Designing a Minibinder for a 2Fe-2S Ferredoxin

The target is a 2Fe-2S ferredoxin from Nitrospirota.

Target sequence: MSMPHVTFLHSQGRSGSVPRNTTLLDAAKELGFPLNHDCGGNASCTTCRVEVQSGGEHLSEIDFEEQDLLDREALSEPWHRLGCQAKVLGDVIVKVPETKWAAPTTEKSEAQGVDIR

Starting binder: SRELLIERLARELVRVLRENEDLFRELARTLDMENERLLRFAREHARAFRRQGFSRDEAHVVLRQFYNEAKAQGLSNREIIFFIRAIMREFDRQ

Structure prediction before any mutation:
């Protein structure tokens, strides 16, 4: 039984397999990638946003509240999703903006490789 | 009453989407937010909200009820979201 493979493209990025219906936020937590989520994952801010690079059809359908929030923040492009809302149903690769997670060190975060294992 | 108005506005949106489903299916598939017929629908409903004195939150109440009712009637999530996006874009422009 194959589990979806999730890749987080970021200088501190991670990849790995997670159960179906895991949110991207929870997948990040399982893989040790601290995706920001200032509002606690209730779709009231966009700090957990990701940019889908491939496999967007393998994410749960976007709903009204998620789309409305993204539109209000001028993130209308179809590849934007909130990591707290998007559930993984199959293989997906997402890019995380470099400024959207708590980095352990400021001077080295972008130098720490982008090639996710 | 206000509740009856919200219900009527939401049902009108469901009717528009259902009666024009082929159009909305194609526009949502191609993400064509600039189609002339779509813009006419979106402007009409956005102006109706503004004429009622609705805040953005009150328009959102109508649109949430539209979303829930349209989903219950088996209309496509992609088409529903696409129409809502068009309406709110026009609402925010006014």
């Amino acid at each position: 039984m194959s589990m979806p493979h999730v890749t987080f493209l970021h200088s501190q990025g991670r990849s790995g397999s997670v159960p179906r219906n895991t949110t991207l936020l929870d997948a990040a937590k399982e893989l040790g990638f601290p995706l920001n989520h200032d509002c606690g994952g209730n779709a009231s801010c966009t700090t957990c946003r990701v940019e889908v690079q491939s496999g967007g059809e393998h994410l749960s359908e976007i709903d009204f509240e998620e789309q409305d929030l993204l539109d209000r923040e001028a993130l209308s492009e179809p590849w934007h999703r909130l990591g707290c809302q998007a559930k993984v149903l199959g293989d997906v690769i997402v890019k995380v903006p470099e400024t959207k997670w708590a980095a352990p060190t400021t001077e080295k975060s972008e130098a720490q490789g982008v090639d996710i294992r | 009453s206000r509740e009856l108005l919200i219900e009527r506005l939401a049902r009108e949106l469901v009717r528009v989407l259902r009666e024009n489903e082929d159009l909305f299916r194609e526009l949502a598939r191609t993400l064509d937010m600039e189609n002339e017929r779509l813009l006419r629908f979106a402007r009409e409903h956005a102006r109706a909200f503004r004429r009622q004195g609705f805040s953005r939150d009150e328009a959102h109440v109508v649109l949430r009820q539209f979303y829930n009712e349209a989903k219950a009637q088996g209309l496509s999530n992609r088409e529903i979201i696409f129409f809502i996006r068009a309406i709110m874009r026009e609402f925010d422009r006014q």

Every structure and outcome here is a computer prediction of binding, and none has been measured.

Round 1. What happens with histidine in place of Arg64, a residue in the binder's third helix that packs against the target's Phe64 and forms a salt bridge with its Glu65? Result: The variant comes out far behind in the prediction, with no reliable placement on the target, so the starting design remains the incumbent, the best so far. Histidine is shorter and mostly neutral, and probably cannot reproduce arginine's pairing with the glutamate.

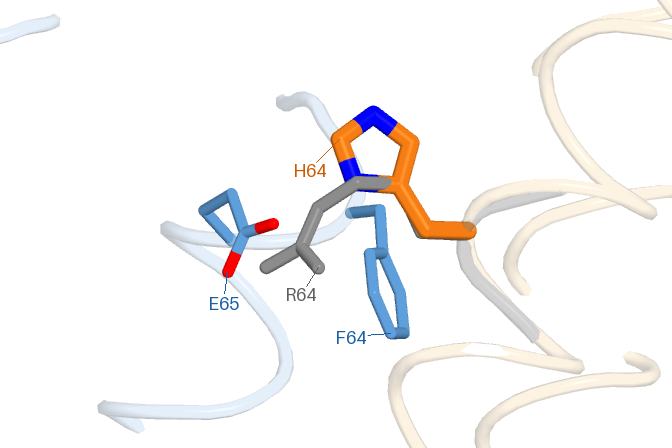
Histidine in place of Arg64, overlaid on the earlier pose, with the old side chain gray, the new one orange and the target's Phe64 and Glu65 blue. These views use one predicted model apiece and draw its polar contacts as dashes; the text follows the consensus of the predictions, so the two can differ.

Round 2. How does the binder fare with isoleucine in place of Leu63 and tyrosine in place of Arg85? Leu63 lies against the target's Phe64, while Arg85, in helix 4, rests on the target's Gln67 and hydrogen-bonds to the backbone of its Ser76. Result: The pair falls far behind and is dropped. No dependable complex emerges. Isoleucine's branching near the backbone or tyrosine's rigid ring could each spoil the fit.

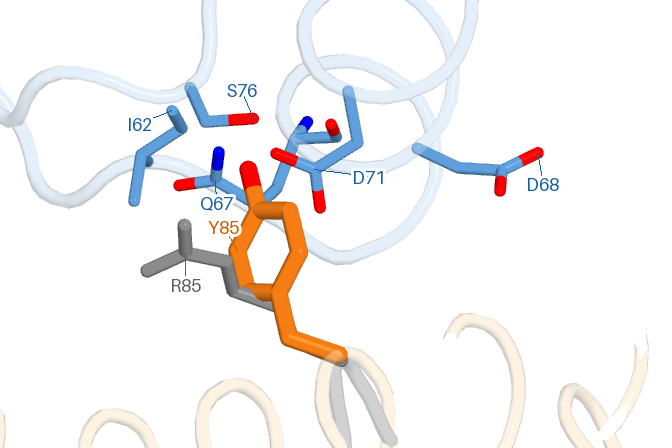
Tyrosine in place of Arg85, overlaid on the earlier pose near the target's Gln67, Asp71 and Ser76.

Round 3. What about alanine in place of Leu63 and glutamine in place of Arg85, again changing the contacts with the target's Phe64, Gln67 and Ser76? Result: The prediction is about level, and the incumbent stays. Alanine still touches the target's Phe64, and glutamine hydrogen-bonds to its Gln67 while packing there and against Ser76 and Pro78. The binder's Met33, His60 and Arg89 also gain contacts, which may offset the smaller side chains.

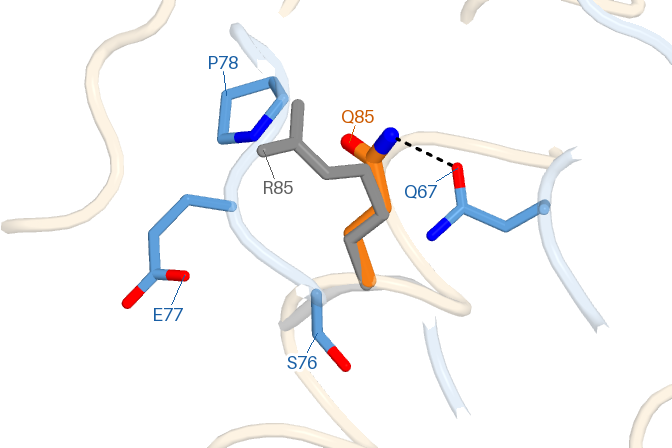
Glutamine in place of Arg85 near the target's Gln67, Ser76 and Pro78, with the old binder overlaid on the new pose.

Round 4. What follows from tryptophan in place of Arg64 and histidine in place of Ile81? The arginine meets the target's Phe64 and Glu65, and the isoleucine, in helix 4, leans on its Gln67. Result: This variant trails by a wide margin and is discarded, its position on the target unresolved. Losing the salt bridge may be explanation enough, though a polar ring at 81 could add to the cost.

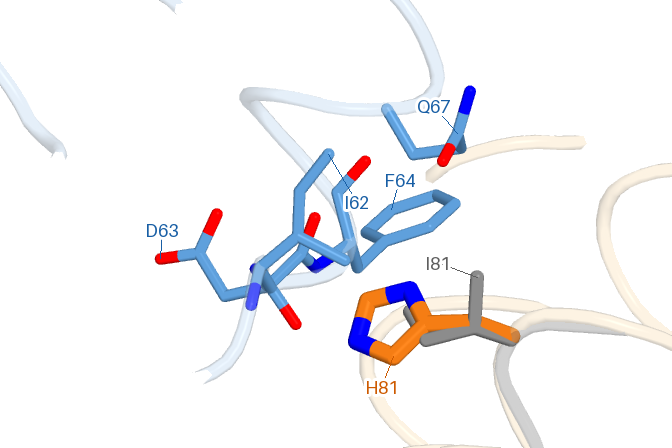
Histidine in place of Ile81, overlaid on the earlier pose near the target's Phe64 and Gln67.

Round 5. What is the effect of leucine in place of Tyr67, whose ring in helix 3 sits against the target's Phe64? Result: It comes out neither ahead nor behind, so tyrosine stays. Leucine only grazes the target's Asp63 and Phe64. The binder's Leu31 leaves the target's Pro78, while its Arg64 gains a salt bridge to the target's Asp63, perhaps making up for the lost packing.

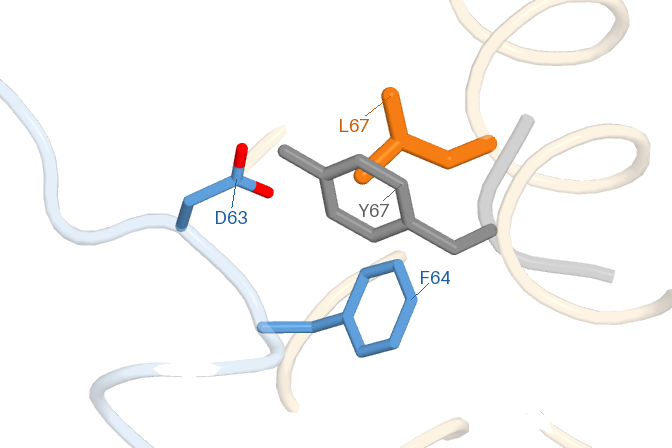
Leucine in place of Tyr67 beside the target's Asp63 and Phe64.

Round 6. How does tyrosine in place of Arg64 compare, given the arginine's contacts with the target's Phe64 and Glu65? Result: The prediction puts it far behind, without a trustworthy pose, and arginine is retained. A ring might pack on phenylalanine, but it offers the glutamate no positive charge, which again looks like the missing ingredient.

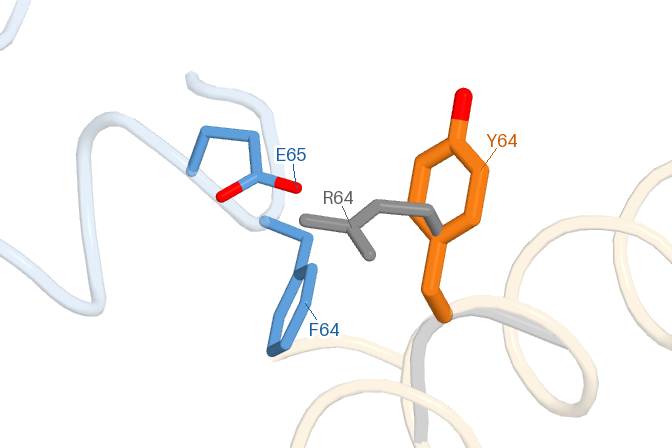
Tyrosine in place of Arg64, overlaid on the earlier pose near the target's Phe64 and Glu65.

Round 7. What comes of arginine in place of Asn77 and glutamate in place of Arg85, both in helix 4? Asn77 touches the target's Glu61 and hydrogen-bonds to the backbone of its Ile62; Arg85 reaches its Gln67 and Ser76. Result: Far behind, with no settled binding arrangement, the pair is rejected. Arginine may be too long for asparagine's backbone bond, and glutamate brings negative charge to an acidic surface. Either could be responsible.

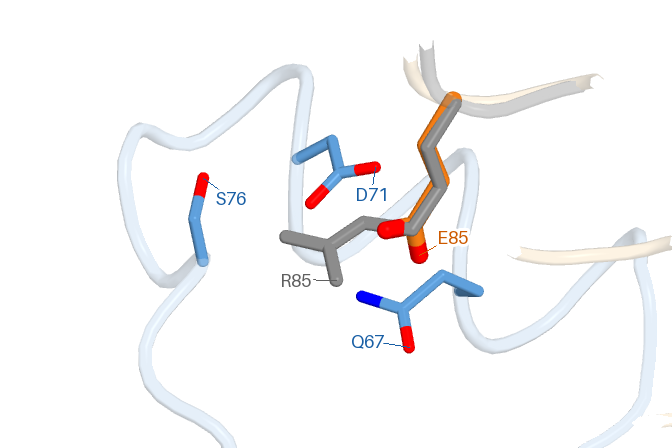
Glutamate in place of Arg85, overlaid on the earlier pose near the target's Gln67, Asp71 and Ser76.

Round 8. Where does the design stand with leucine in place of Arg64 and arginine in place of Lys71? Arg64 engages the target's Phe64 and Glu65, while Lys71, also in helix 3, just brushes its Glu61. Result: It comes out behind, and the incumbent holds. The model cannot place it with confidence. Position 71 keeps its charge, so the lost charge at 64 is the likelier cause.

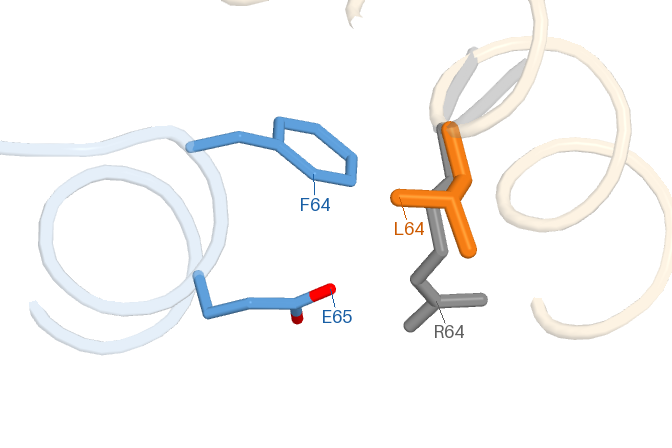
Leucine in place of Arg64, overlaid on the earlier pose near the target's Phe64 and Glu65.

Round 9. What do proline in place of Leu13, in helix 1, and valine in place of Ala46, in helix 2, do when neither old residue steadily touches the target? Result: They come out ahead in the prediction, and both enter the new incumbent. Neither new residue makes a steady contact, but the binder's Lys71 now forms a salt bridge with the target's Glu61. A shift in helix packing might be responsible, though proline usually disrupts helices and neither mutation can be credited alone.

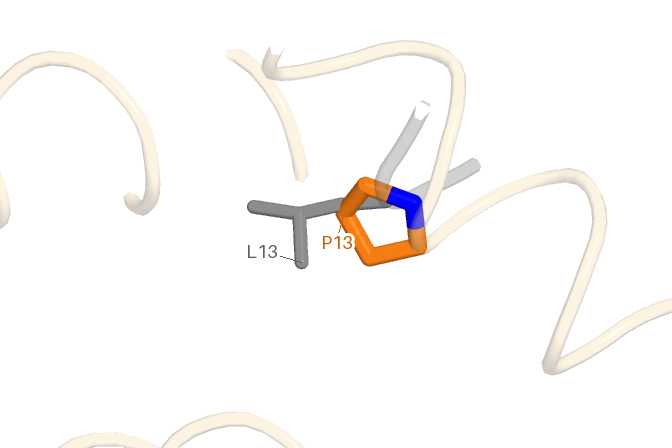
Proline in place of Leu13, with no target residue close enough to be drawn.

Round 10. What happens with phenylalanine in place of Tyr67 and valine in place of Ile84? The tyrosine now packs on the target's Asp63 and Phe64, and the isoleucine, in helix 4, on that same Phe64. Result: The variant lands behind and is set aside. Both new residues touch the target's Phe64, but position 67 lets go of its Asp63, which the binder's Arg64 picks up in a salt bridge. Trimming a hydroxyl and a methyl group may loosen the fit.

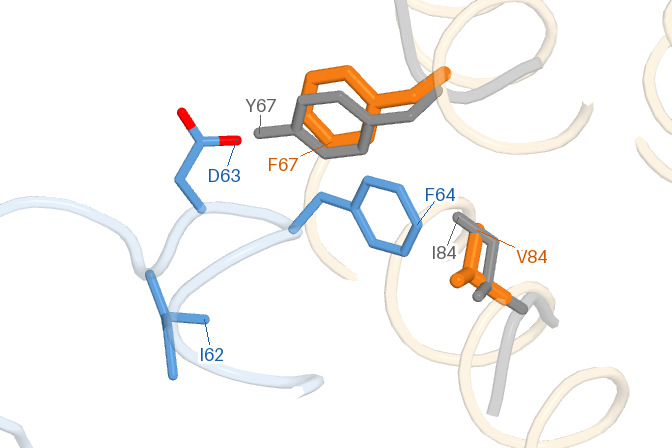
Phenylalanine in place of Tyr67 and valine in place of Ile84, near the target's Ile62, Asp63 and Phe64.

Round 11. How about arginine in place of His60 and valine in place of Tyr67? His60, in helix 3, touches the target's Phe64 and hydrogen-bonds to its Asp68; Tyr67 covers its Asp63 and Phe64. Result: The prediction leaves this pair far behind, with no convincing pose, and neither is kept. Two rings beside the target's Phe64 vanish together, which may leave it poorly covered.

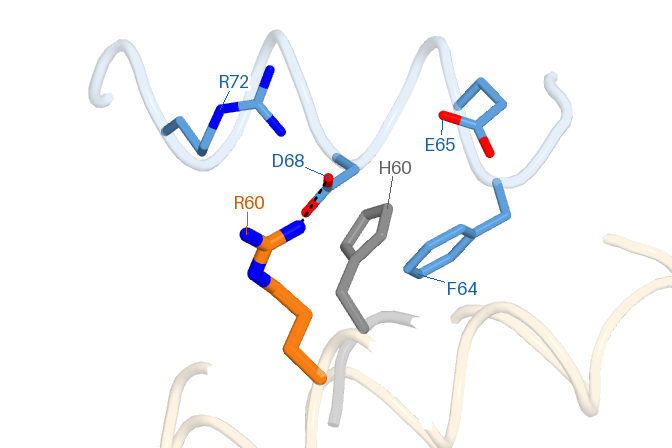
Arginine in place of His60 near the target's Phe64, Glu65, Asp68 and Arg72.

Round 12. What does arginine in place of Glu79 do, at a helix 4 position with no steady target contact? Result: It comes out behind, so glutamate remains. The arginine makes no steady contact either, and the binder's Leu31 slips off the target's Pro78. The contacts offer no clear explanation.

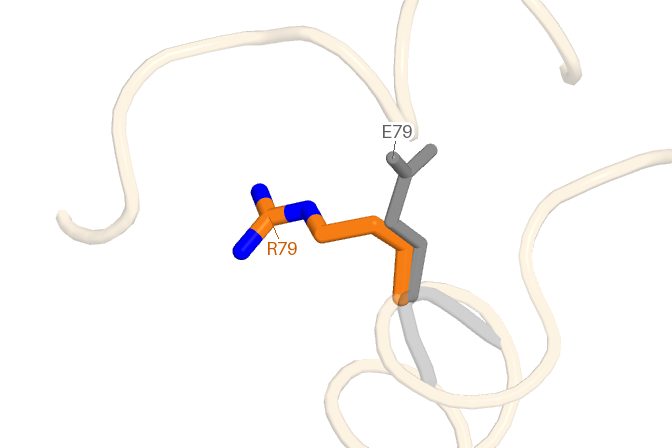
Arginine in place of Glu79, with no target residue close enough to be drawn.

Round 13. What follows from glycine in place of Leu31, a loop residue resting on the target's Pro78, and phenylalanine in place of His60, which meets its Phe64 and Asp68? Result: The pair moves ahead in the prediction and becomes the incumbent. Glycine gives up the loop contact, while phenylalanine packs across the target's Phe64, Glu65 and Asp68. The binder's Arg64 adds a salt bridge to the target's Asp63 as Tyr67 leaves it, its Arg56 packs on the target's Arg72, and its Asp92 nears the like-charged target Asp68. Broader packing at 60 plausibly outweighs the lost hydrogen bond, though glycine may contribute too.

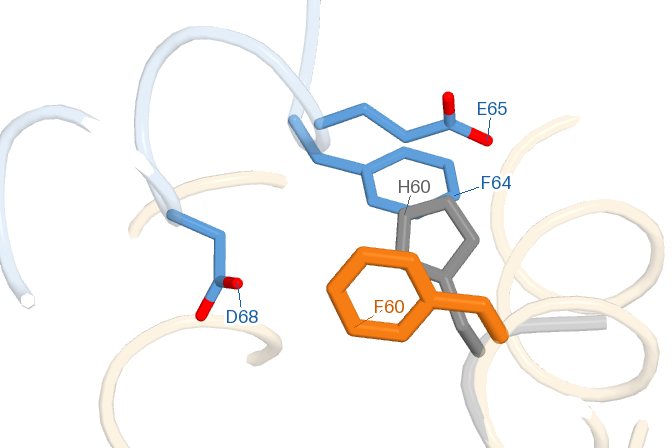
Phenylalanine in place of His60 near the target's Phe64, Glu65 and Asp68, with the old binder overlaid on the new pose.

Round 14. How do tyrosine in place of Arg56 and arginine in place of Phe60 fare? Arg56, in helix 3, forms a salt bridge with the target's Asp68 and packs on its Arg72 despite their like charges; Phe60 spans its Phe64, Glu65 and Asp68. Result: They fall far behind and are dropped. Tyrosine makes no steady contact. The new arginine takes over the bridge and sits near the target's Arg72, but the ring's packing is gone. Two useful residues seem to have been traded for one.

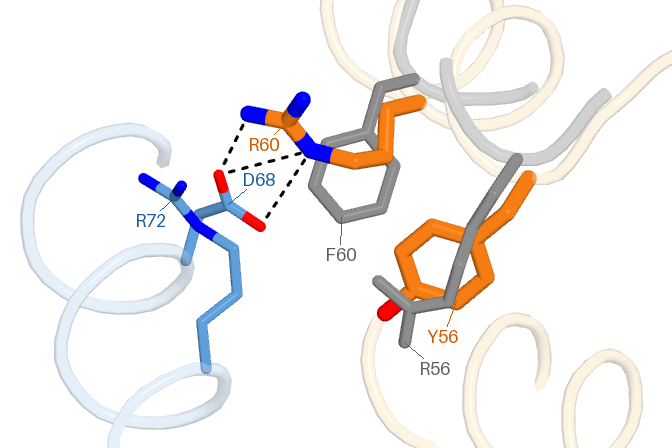
Tyrosine in place of Arg56 and arginine in place of Phe60 near the target's Asp68 and Arg72, with the old binder overlaid on the new pose.

Round 15. What of arginine in place of Glu21, a helix 1 residue without steady target contact, together with tyrosine in place of Arg56, the partner of the target's Asp68 and Arg72? Result: The incumbent stays, for this variant comes out far behind and finds no reliable pose. With Phe60 intact this time, suspicion falls on the lost salt bridge at 56, although the charge reversal at 21 may also matter.

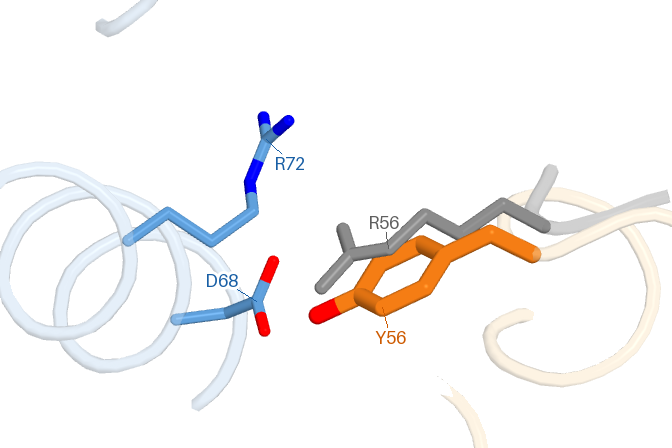
Tyrosine in place of Arg56, overlaid on the earlier pose near the target's Asp68 and Arg72.

Round 16. What happens with valine in place of Arg64 and glutamate in place of Asp92? Arg64 now bridges the target's Asp63 and Glu65 and packs on its Phe64; Asp92, in helix 4, lies near its Asp68. Result: A long way behind in the prediction, the pair is discarded. Its placement is uncertain. Glutamate preserves the like-charge pairing, while valine can make neither salt bridge, probably the greater loss.

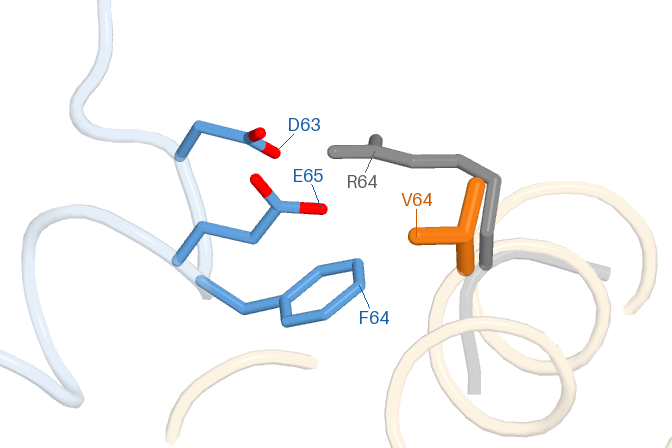
Valine in place of Arg64, overlaid on the earlier pose near the target's Asp63, Phe64 and Glu65.

Round 17. What is the effect of tryptophan in place of Arg56 and valine in place of Ile81? Arg56 meets the target's Asp68 and Arg72, and Ile81 now nestles against its Ile62, Asp63, Phe64 and Gln67. Result: The variant ends far behind, lacking a credible pose, and is not kept. It removes a salt bridge and shortens a well-packed side chain, and either might account for the drop.

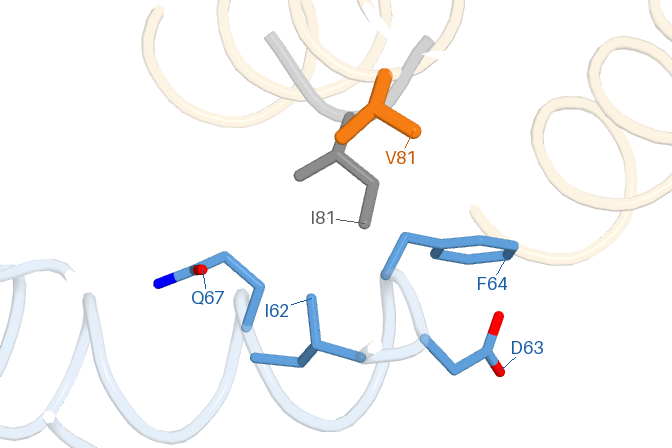
Valine in place of Ile81, overlaid on the earlier pose near the target's Ile62, Asp63, Phe64 and Gln67.

Round 18. What does valine in place of Ala59 do, at a helix 3 position that makes no steady target contact? Result: It comes out ahead in the prediction and takes over as the incumbent. Valine has no steady contact either, so the interface does not explain the gain. Its extra bulk might brace the helix carrying Arg56, Phe60 and Arg64.

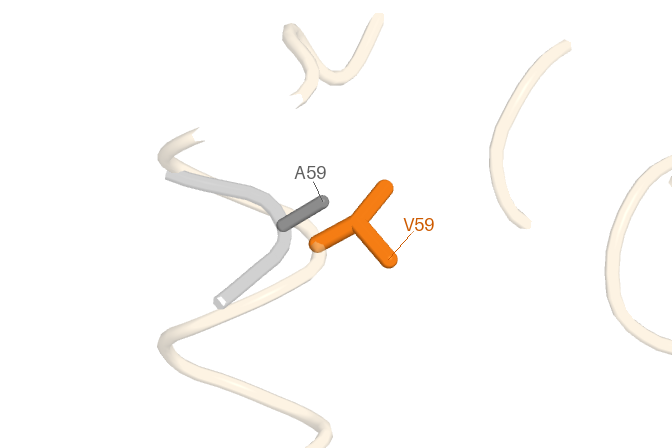
Valine in place of Ala59, with no target residue close enough to be drawn.

Round 19. How does the binder fare with phenylalanine in place of Tyr67, which touches the target's Phe64, and proline in place of Ile81, which packs on its Asp63, Phe64 and Gln67? Result: The prediction places the pair far behind, with no firm pose, and the incumbent stands. Proline could both remove packing and bend helix 4, though the change at 67 may share the blame.

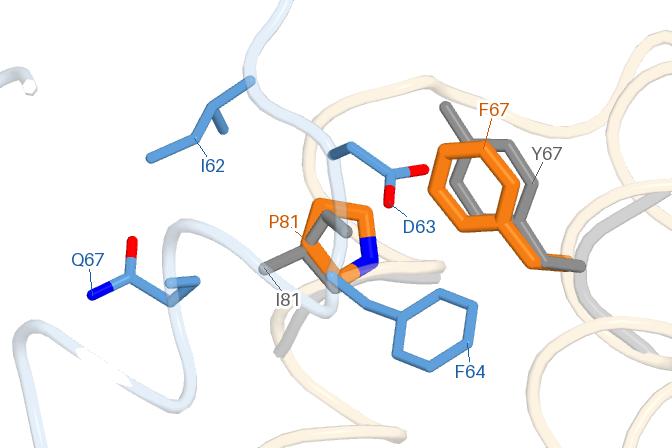
Phenylalanine in place of Tyr67 and proline in place of Ile81, overlaid on the earlier pose near the target's Asp63, Phe64 and Gln67.

The best design overall is that of round 18, carrying Pro13, Gly31, Val46, Val59 and Phe60. It comes out far ahead of the start in the prediction, with a confidently modelled interface.

Final binder: SRELLIERLAREPVRVLRENEDLFRELARTGDMENERLLRFAREHVRAFRRQGFSRDEVFVVLRQFYNEAKAQGLSNREIIFFIRAIMREFDRQ

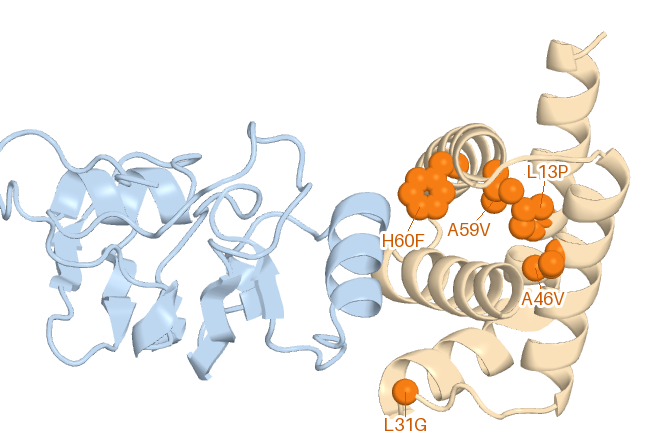
The final complex, with the target pale blue, the binder pale orange and side chains that differ from the start as orange spheres.

What does this target want from a binder? The predictions favor nonpolar packing around its Phe64, supplied from helices 3 and 4 by the binder's Phe60, Leu63, Tyr67, Ile81 and Ile84. They also favor long, positive side chains facing its acidic residues: the binder's Arg64 pairs with the target's Asp63 and Glu65, Arg56 with Asp68, Lys71 with Glu61, and Arg85 with Asp71. The binder's Asn77 adds a short polar link to the target's Ile62 backbone.

The clearest thing to avoid is replacing the binder's Arg64, since every variant doing so falls behind. Aromatic rings at 56, arginine at 60 and substitutions at 81 also fare poorly, though only tested alongside other mutations. Leucine at 67 is tolerated, as is alanine at 63 with glutamine at 85. Positions without target contact matter too, but the predictions favor particular changes there, such as Val59, rather than simply adding positive charge.